# A minibinder interface with a four helix bundle protein

The target is a four helix bundle protein from a Deltaproteobacteria bacterium.

Target sequence: MRRCHLRLHLGRKKPAPSARLLLGIPIVGALPFEKLHAYQESRRLLDAVREAAISEGRLRDQALRAATSVCLNISEGAGRSGAADKARVYGIARGENCEVAAALDIALAGGLCLAEPARRGLLHARAVHALLSGLIRRFQIAG

Starting binder sequence: MNIEEYKEIVEVLLNNRDQFSKEEAAQLEKIYKDIAKGSKKAVEDLKEILKKHDMEILLDYVQ

Structure prediction before any mutation:
Amino acid sequence: MRRCHLRLHLGRKKPAPSARLLLGIPIVGALPFEKLHAYQESRRLLDAVREAAISEGRLRDQALRAATSVCLNISEGAGRSGAADKARVYGIARGENCEVAAALDIALAGGLCLAEPARRGLLHARAVHALLSGLIRRFQIAG
Amino acid sequence: MNIEEYKEIVEVLLNNRDQFSKEEAAQLEKIYKDIAKGSKKAVEDLKEILKKHDMEILLDYVQ
Repeated sequence: MRRCHLRLHLGRKKPAPSARLLLGIPIVGALPFEKLHAYQESRRLLDAVREAAISEGRLRDQALRAATSVCLNISEGAGRSGAADKARVYGIARGENCEVAAALDIALAGGLCLAEPARRGLLHARAVHALLSGLIRRFQIAG
Repeated sequence: MNIEEYKEIVEVLLNNRDQFSKEEAAQLEKIYKDIAKGSKKAVEDLKEILKKHDMEILLDYVQ
């Protein structure tokens, strides 16, 4: 569910719901991917692909599978411990992201989707590409 | 000219504000307001920030 005021100014984010109870229950920390902007943006991309309602079933299924794969590969890269390994897995995510963008472009060109959410999806795909390219460069240099 | 598309780009950047300095994030908030008013200077300032952070690919969103 999306609310118009979710674009509120301020860099503050509400804390994620937490089961941080100290009375005999271990404190569970955030998983590596949860604060990663590339992951958060890839989730917005996946939402946009769903909202685009691609009418051709094969293309829709390919777009959804690729968009899910972007999210999962970013999560995997965030969980890896070696810089070269992170860069490699983030590279896989970047490749899958190109597939999502191509599917949206094909759907738009063919009139096979709702244009507005598909166009927003292309914006999110460009953002994911930029964020992943930055992560890849960072870990390639560090290595 | 493409005010809504430029505003959407700034929104994406502000959703990812931790990628930017506090000064740049404040500048992006001002840029957002000024683009809404049609400021061509604000669009040029946006382009400079995008160049600095290797995010110029976002400009392809604007026809």

All structures and effects on binding described here are computed predictions, not laboratory measurements.

## The loops and neighboring helices

The predicted grip of the D54G mutant on the target loosens. In the starting design, binder D54 sits in a loop and forms a salt bridge with target R137. Glycine removes the charge and makes the backbone more flexible, and either change could explain why the mutant has no reliable placement. The starting design remains the running best.

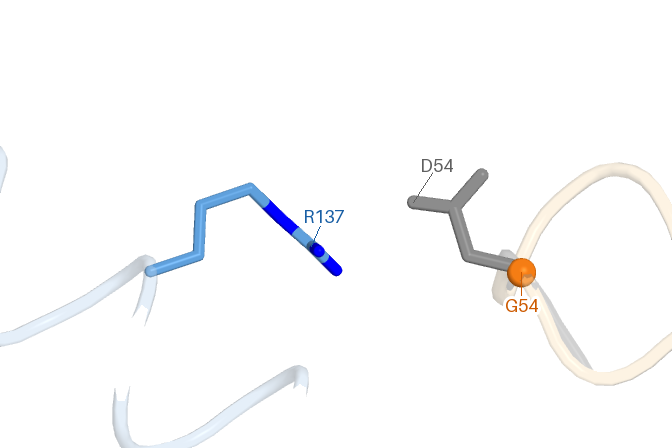
D54G overlaid on the earlier pose near target R137, with the old side chain gray, the new residue orange and the target blue. These views use one predicted model apiece and draw its polar contacts as dashes; the text counts only contacts that most of the models share.

After Q19D+L58M, the binder is expected to bind more loosely, so neither swap is kept. Binder loop residue Q19 lies against target H37 and L131, while L58, on binder helix 4, rests on target R126. The mutant's position is uncertain. A charge beside the nonpolar L131 may be unwelcome, but the effects of the two swaps cannot be separated.

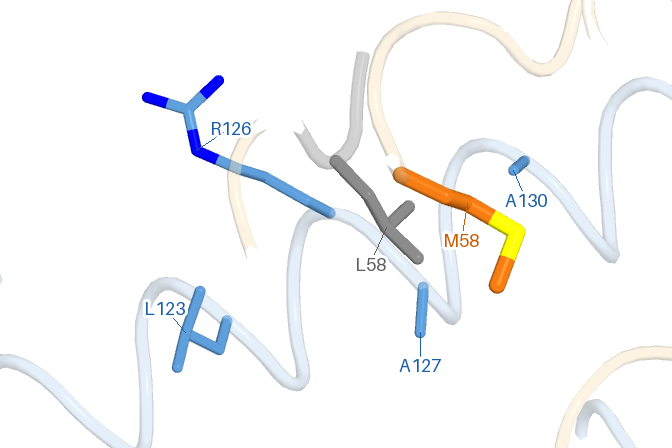
L58M with target L123, R126, A127 and A130.

After E5I+M55E, the modelled binder holds on to the target more loosely than the running best does. E5, on binder helix 1, pairs with target R119, and M55, on helix 4, covers target A130. The swaps remove a charge from a salt bridge and put one beside a methyl group. Either could be costly; no dependable arrangement emerges, and both are dropped.

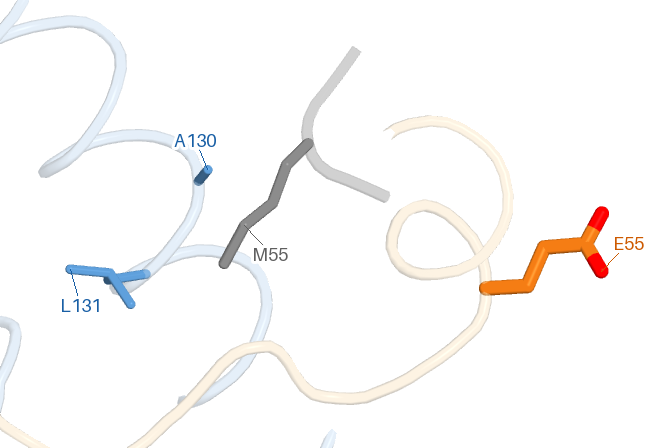
M55E overlaid on the earlier pose, with target A130 and L131.

## Along helix 4

The E5Q+L58I mutant's predicted affinity stays about level with the running best. Neutral Q5 loses the salt bridge to target R119 and finds no steady partner, while binder I58 keeps target R126 and adds A127. Both swaps may be harmless, or a loss may offset a gain. The starting design stays in place.

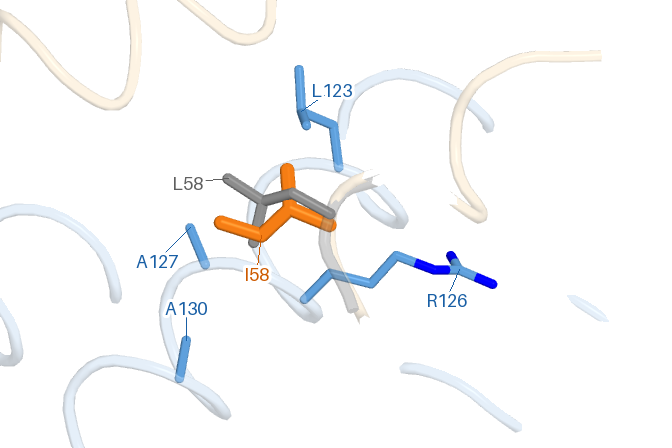
L58I with target L123, R126, A127 and A130.

Y61H against the running best, in predicted binding: advantage to the mutant. On binder helix 4, Y61 leans on target R119 and L123. H61 keeps only L123, but binder L58 now also reaches target A127. Perhaps the smaller ring lets the helix settle more comfortably against the target. Y61H is carried forward.

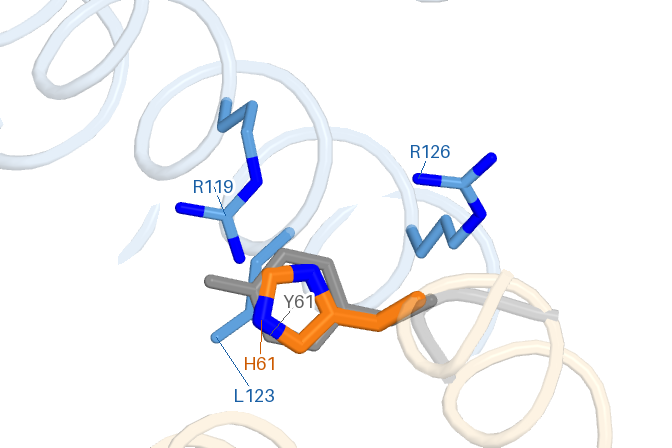
Y61H with target R119, L123 and R126.

Here is the prediction for L58Y: binding is sharply down, and leucine stays. Binder L58 fits against target R126 and A127, whereas the tyrosine mutant cannot be placed with confidence. Reaching an alanine means coming close to the target's backbone, so there is plausibly too little room for a rigid ring and its hydroxyl.

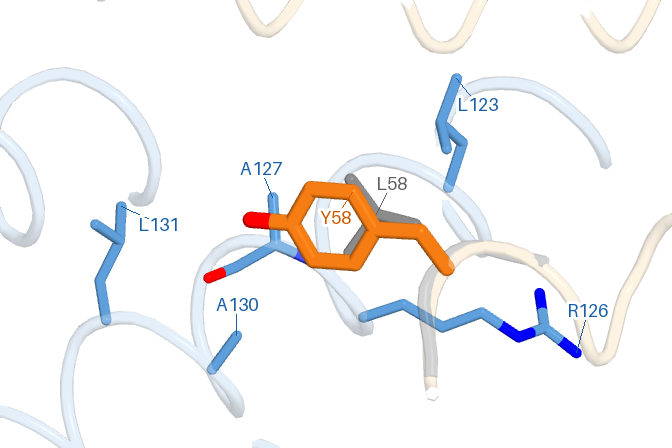
L58Y overlaid on the earlier pose, with target L123, R126, A127, A130 and L131.

The computed grip of the I57M mutant loosens greatly. I57, on binder helix 4, nestles against target R126 and H129. Methionine is also nonpolar, but it is longer, unbranched and more flexible. With no trustworthy structure for the mutant, we can only infer that isoleucine's compact shape matters. I57 is retained.

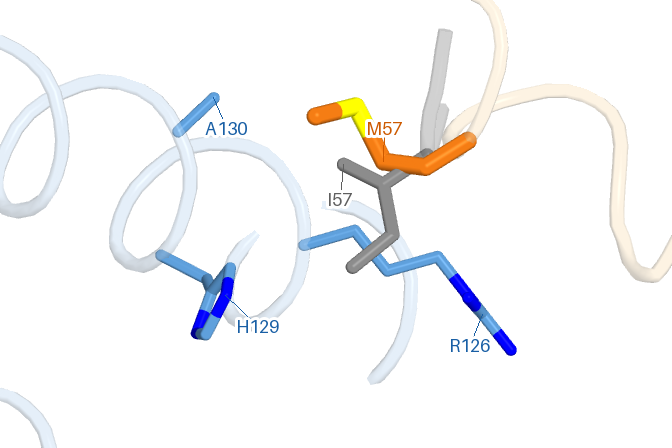
I57M with target R126, H129 and A130.

## Helix 1 and the loop that follows

After Q19W, the binder is predicted to bind far more loosely. Binder Q19 meets target H37 and L131, which might seem good partners for an aromatic ring. Yet the mutant finds no well-defined position, suggesting that tryptophan is too bulky for this part of the loop. The swap is discarded.

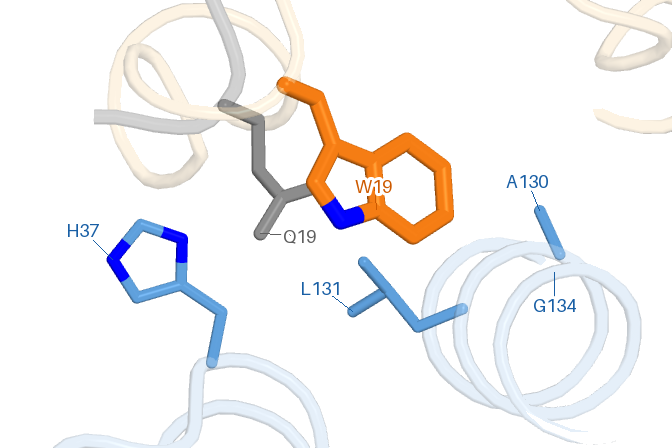
Q19W with target H37, A130, L131 and G134.

After N16A+L58T, the modelled binder holds on far more loosely than the running best does. Binder loop residue N16 lies against target H37 and hydrogen bonds to it and to E41; an alanine side chain cannot make those bonds. Threonine at binder position 58 offers target R126 and A127 less nonpolar surface than leucine. The complex is uncertain, neither swap can be singled out, and both are dropped.

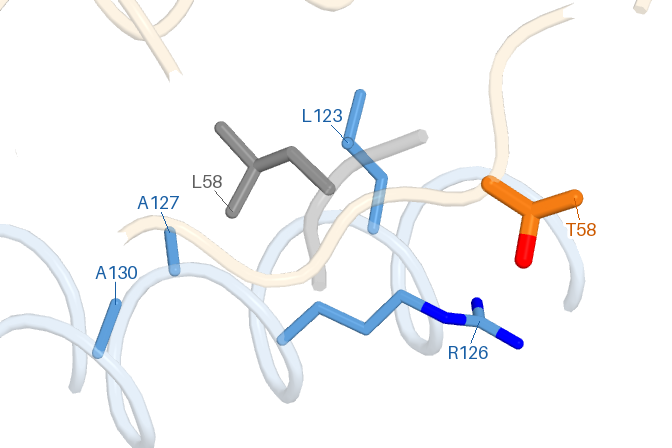
L58T overlaid on the earlier pose, with target L123, R126, A127 and A130.

The I9L mutant's expected affinity sinks far below the running best. I9, on binder helix 1, only grazes target L123, yet its isomer leaves the binder without a reliable placement. The contacts do not explain so large an effect, although packing within the binder might. I9 stays.

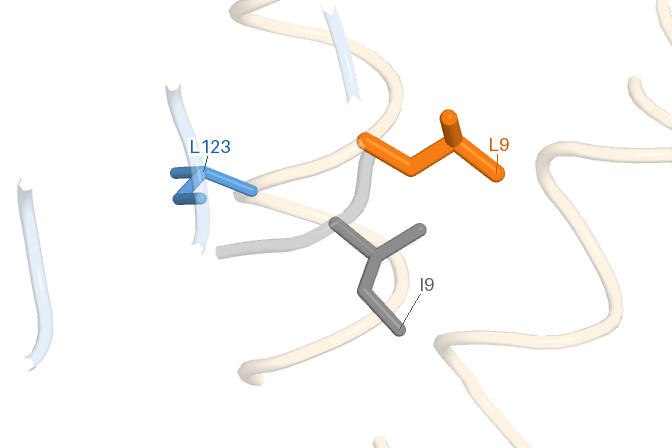
I9L with target L123.

N16M against the running best, in computed binding: a large advantage to the mutant. The binder loop gives up its hydrogen bonds from N16 to target H37 and E41. M16 instead lies along both residues and extends to target L131, which binder Q19 no longer touches. A flexible nonpolar chain covering this patch appears to be worth more than hydrogen bonds that must compete with water. N16M joins Y61H in the running best.

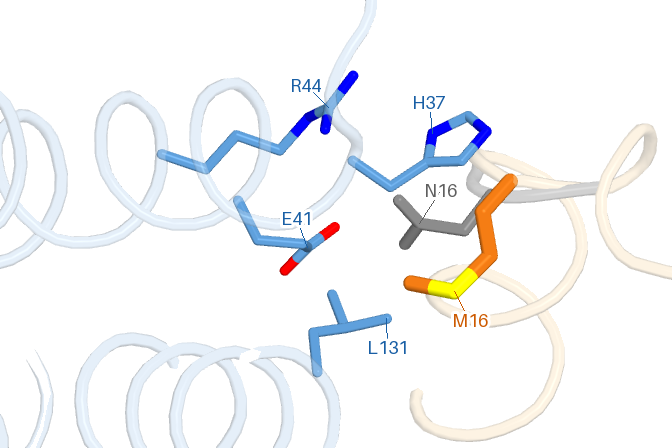
N16M with target H37, E41, R44 and L131.

The prediction for M16Q is that binding is steeply down. Glutamine has roughly the reach that binder M16 uses to span target H37, E41 and L131, but it ends in a polar amide, and no convincing complex results. This suggests that methionine's nonpolar character matters beyond its length. M16 is kept.

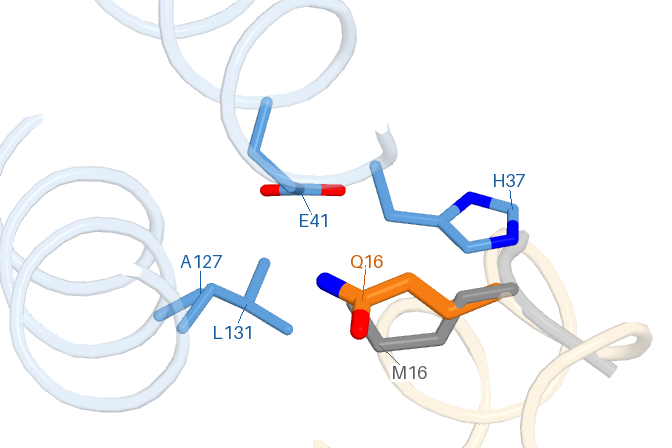
M16Q overlaid on the earlier pose, with target H37, E41, A127 and L131.

The modelled grip of the N15Y mutant loosens greatly, so the running best is unchanged. N15, on binder helix 1, rests against target R44. Tyrosine can stack on arginine, but here the binder's placement becomes uncertain, perhaps because the rigid ring cannot adopt a suitable angle.

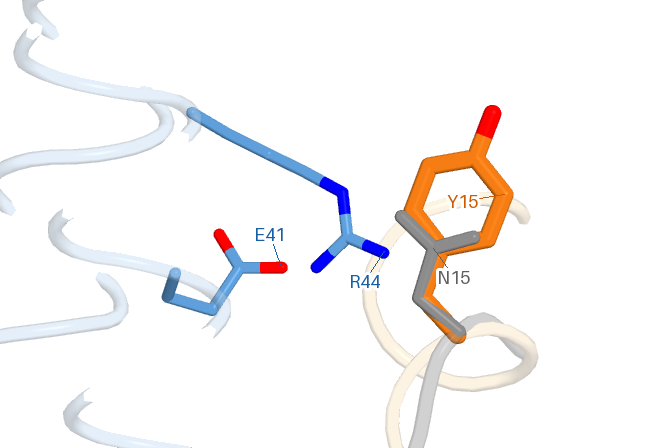
N15Y overlaid on the earlier pose, with target E41 and R44.

After N15R+D60G, the binder is expected to bind tighter. Binder R15 forms a salt bridge with target E41 and still lies against target R44, despite their like charges. On helix 4, D60 rests on target R126, which G60 hardly reaches, while binder I57 gains a backbone hydrogen bond to that arginine. The new salt bridge, the new hydrogen bond or both could account for the gain. The two swaps are carried forward together.

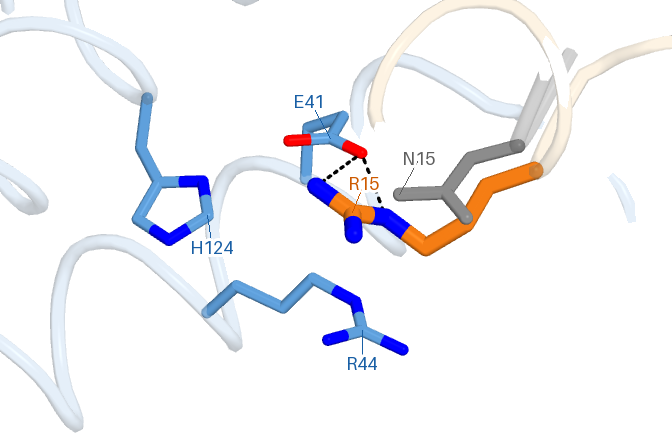
N15R with target E41, R44 and H124.

## Around target R119 and R126

After Q19E+L58M, the binder is predicted to hold on more loosely than the running best does. Binder E19 still meets target H37, and M58 still meets target R126 and A127. Elsewhere, binder M55 gains contact with target A130, while H61 loses target R119, which it again touches in the running best. Helix 4 may have shifted, or the added charge may be unfavorable. Neither swap is kept.

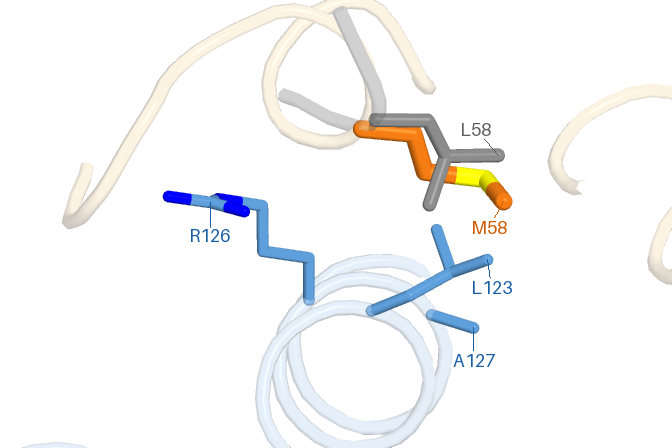
L58M with target L123, R126 and A127.

The E5D mutant's computed affinity stays about level with the running best. Aspartate is a methylene shorter than glutamate, yet it preserves the salt bridge from binder helix 1 to target R119. The long arginine side chain can presumably accommodate either acid. E5 remains.

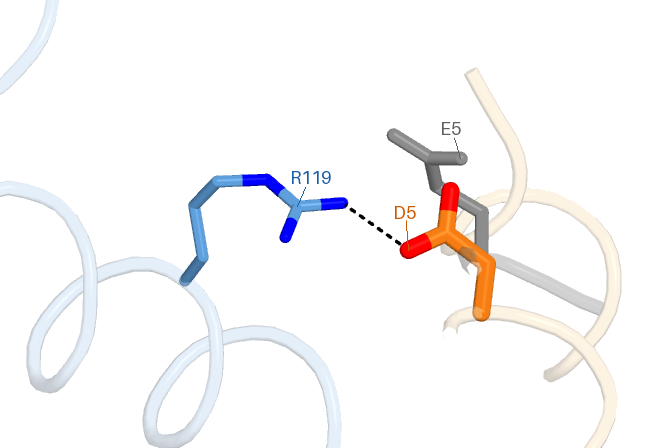
E5D with target R119.

E8D+L58V against the running best, in predicted binding: a large advantage to the running best. On binder helix 1, D8 escapes the close approach of E8 to the like-charged target E116 and just brushes target L123. Binder V58 keeps target R126 and A127. Binder I9 and M55 gain target L123 and A130, respectively, but H61 loses both R119 and L123. The binder seems to sit differently, at the expense of H61. Either swap could be responsible, and both are dropped.

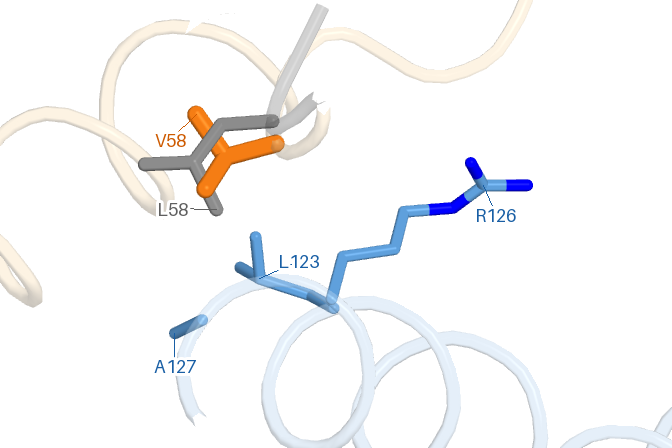
L58V with target L123, R126 and A127.

Here is the prediction for I57E: binding is far down. Binder E57 hydrogen bonds to target H129 and lies against it and A130, but loses both the packing and the backbone hydrogen bond with target R126. Binder I9 and L58 pick up target L123, while H61 again parts from R119 and L123. A new polar contact apparently cannot replace isoleucine's fit, so I57 stays.

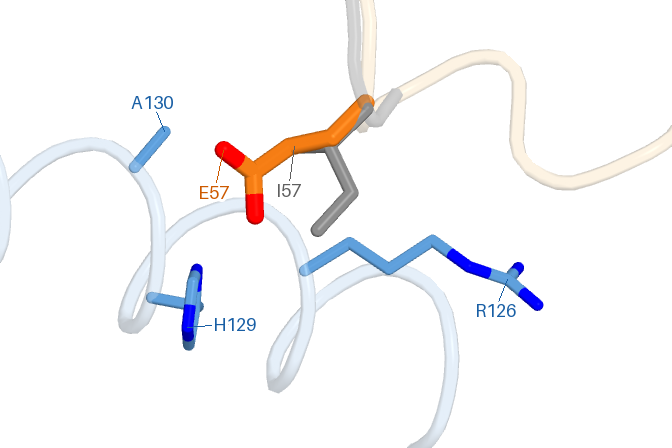
I57E with target R126, H129 and A130.

## The interface as a whole

The best design overall carries N15R+N16M+D60G+Y61H. It is predicted to bind far better than the starting design, and its interface is modelled with confidence.

Final binder sequence: MNIEEYKEIVEVLLRMRDQFSKEEAAQLEKIYKDIAKGSKKAVEDLKEILKKHDMEILLGHVQ

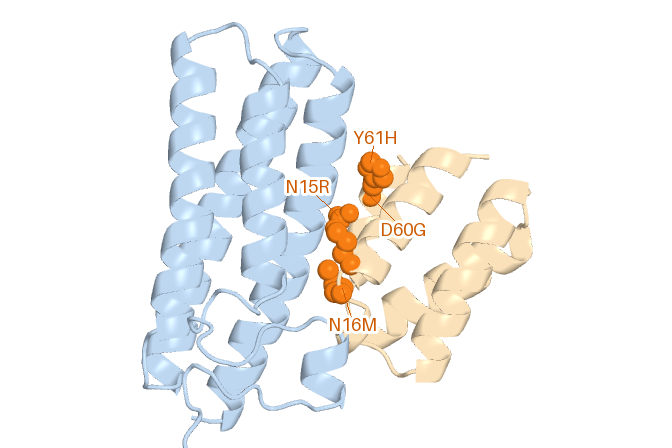
The final complex, with the target pale blue, the binder pale orange and the side chains that differ from the start as orange spheres.

At the target patch formed by H37, E41 and L131, the predictions favor a long, flexible, nonpolar side chain at binder position 16. Methionine there gives the clearest gain from a single swap, and both amides fare much worse. Binder D18 and Q19 also meet target H37, D18 through a hydrogen bond. Arginine at binder position 15 complements target E41, although its benefit is seen only together with G60.

On binder helix 4, the predictions favor branched aliphatic residues: isoleucine at 57 against target R126 and H129, and leucine at 58 against R126 and A127, where isoleucine may also serve. Histidine is preferred to tyrosine at binder position 61, beside target R119 and L123, and V12 on helix 1 also covers L123. The design keeps acids at 54 and 5, opposite target R137 and R119. Position 5 accepts either acid, and its salt bridge may be dispensable.

The predictions argue against large aromatic rings at binder positions 15, 19 and 58, glycine at 54 and glutamate at 57. Acids at 19 and 55, and methionine, threonine or valine at 58, are suspect, but appear only in double mutants. Even the conservative swaps I9L and I57M carry large predicted costs, so side chain shape deserves as much care as polarity and charge.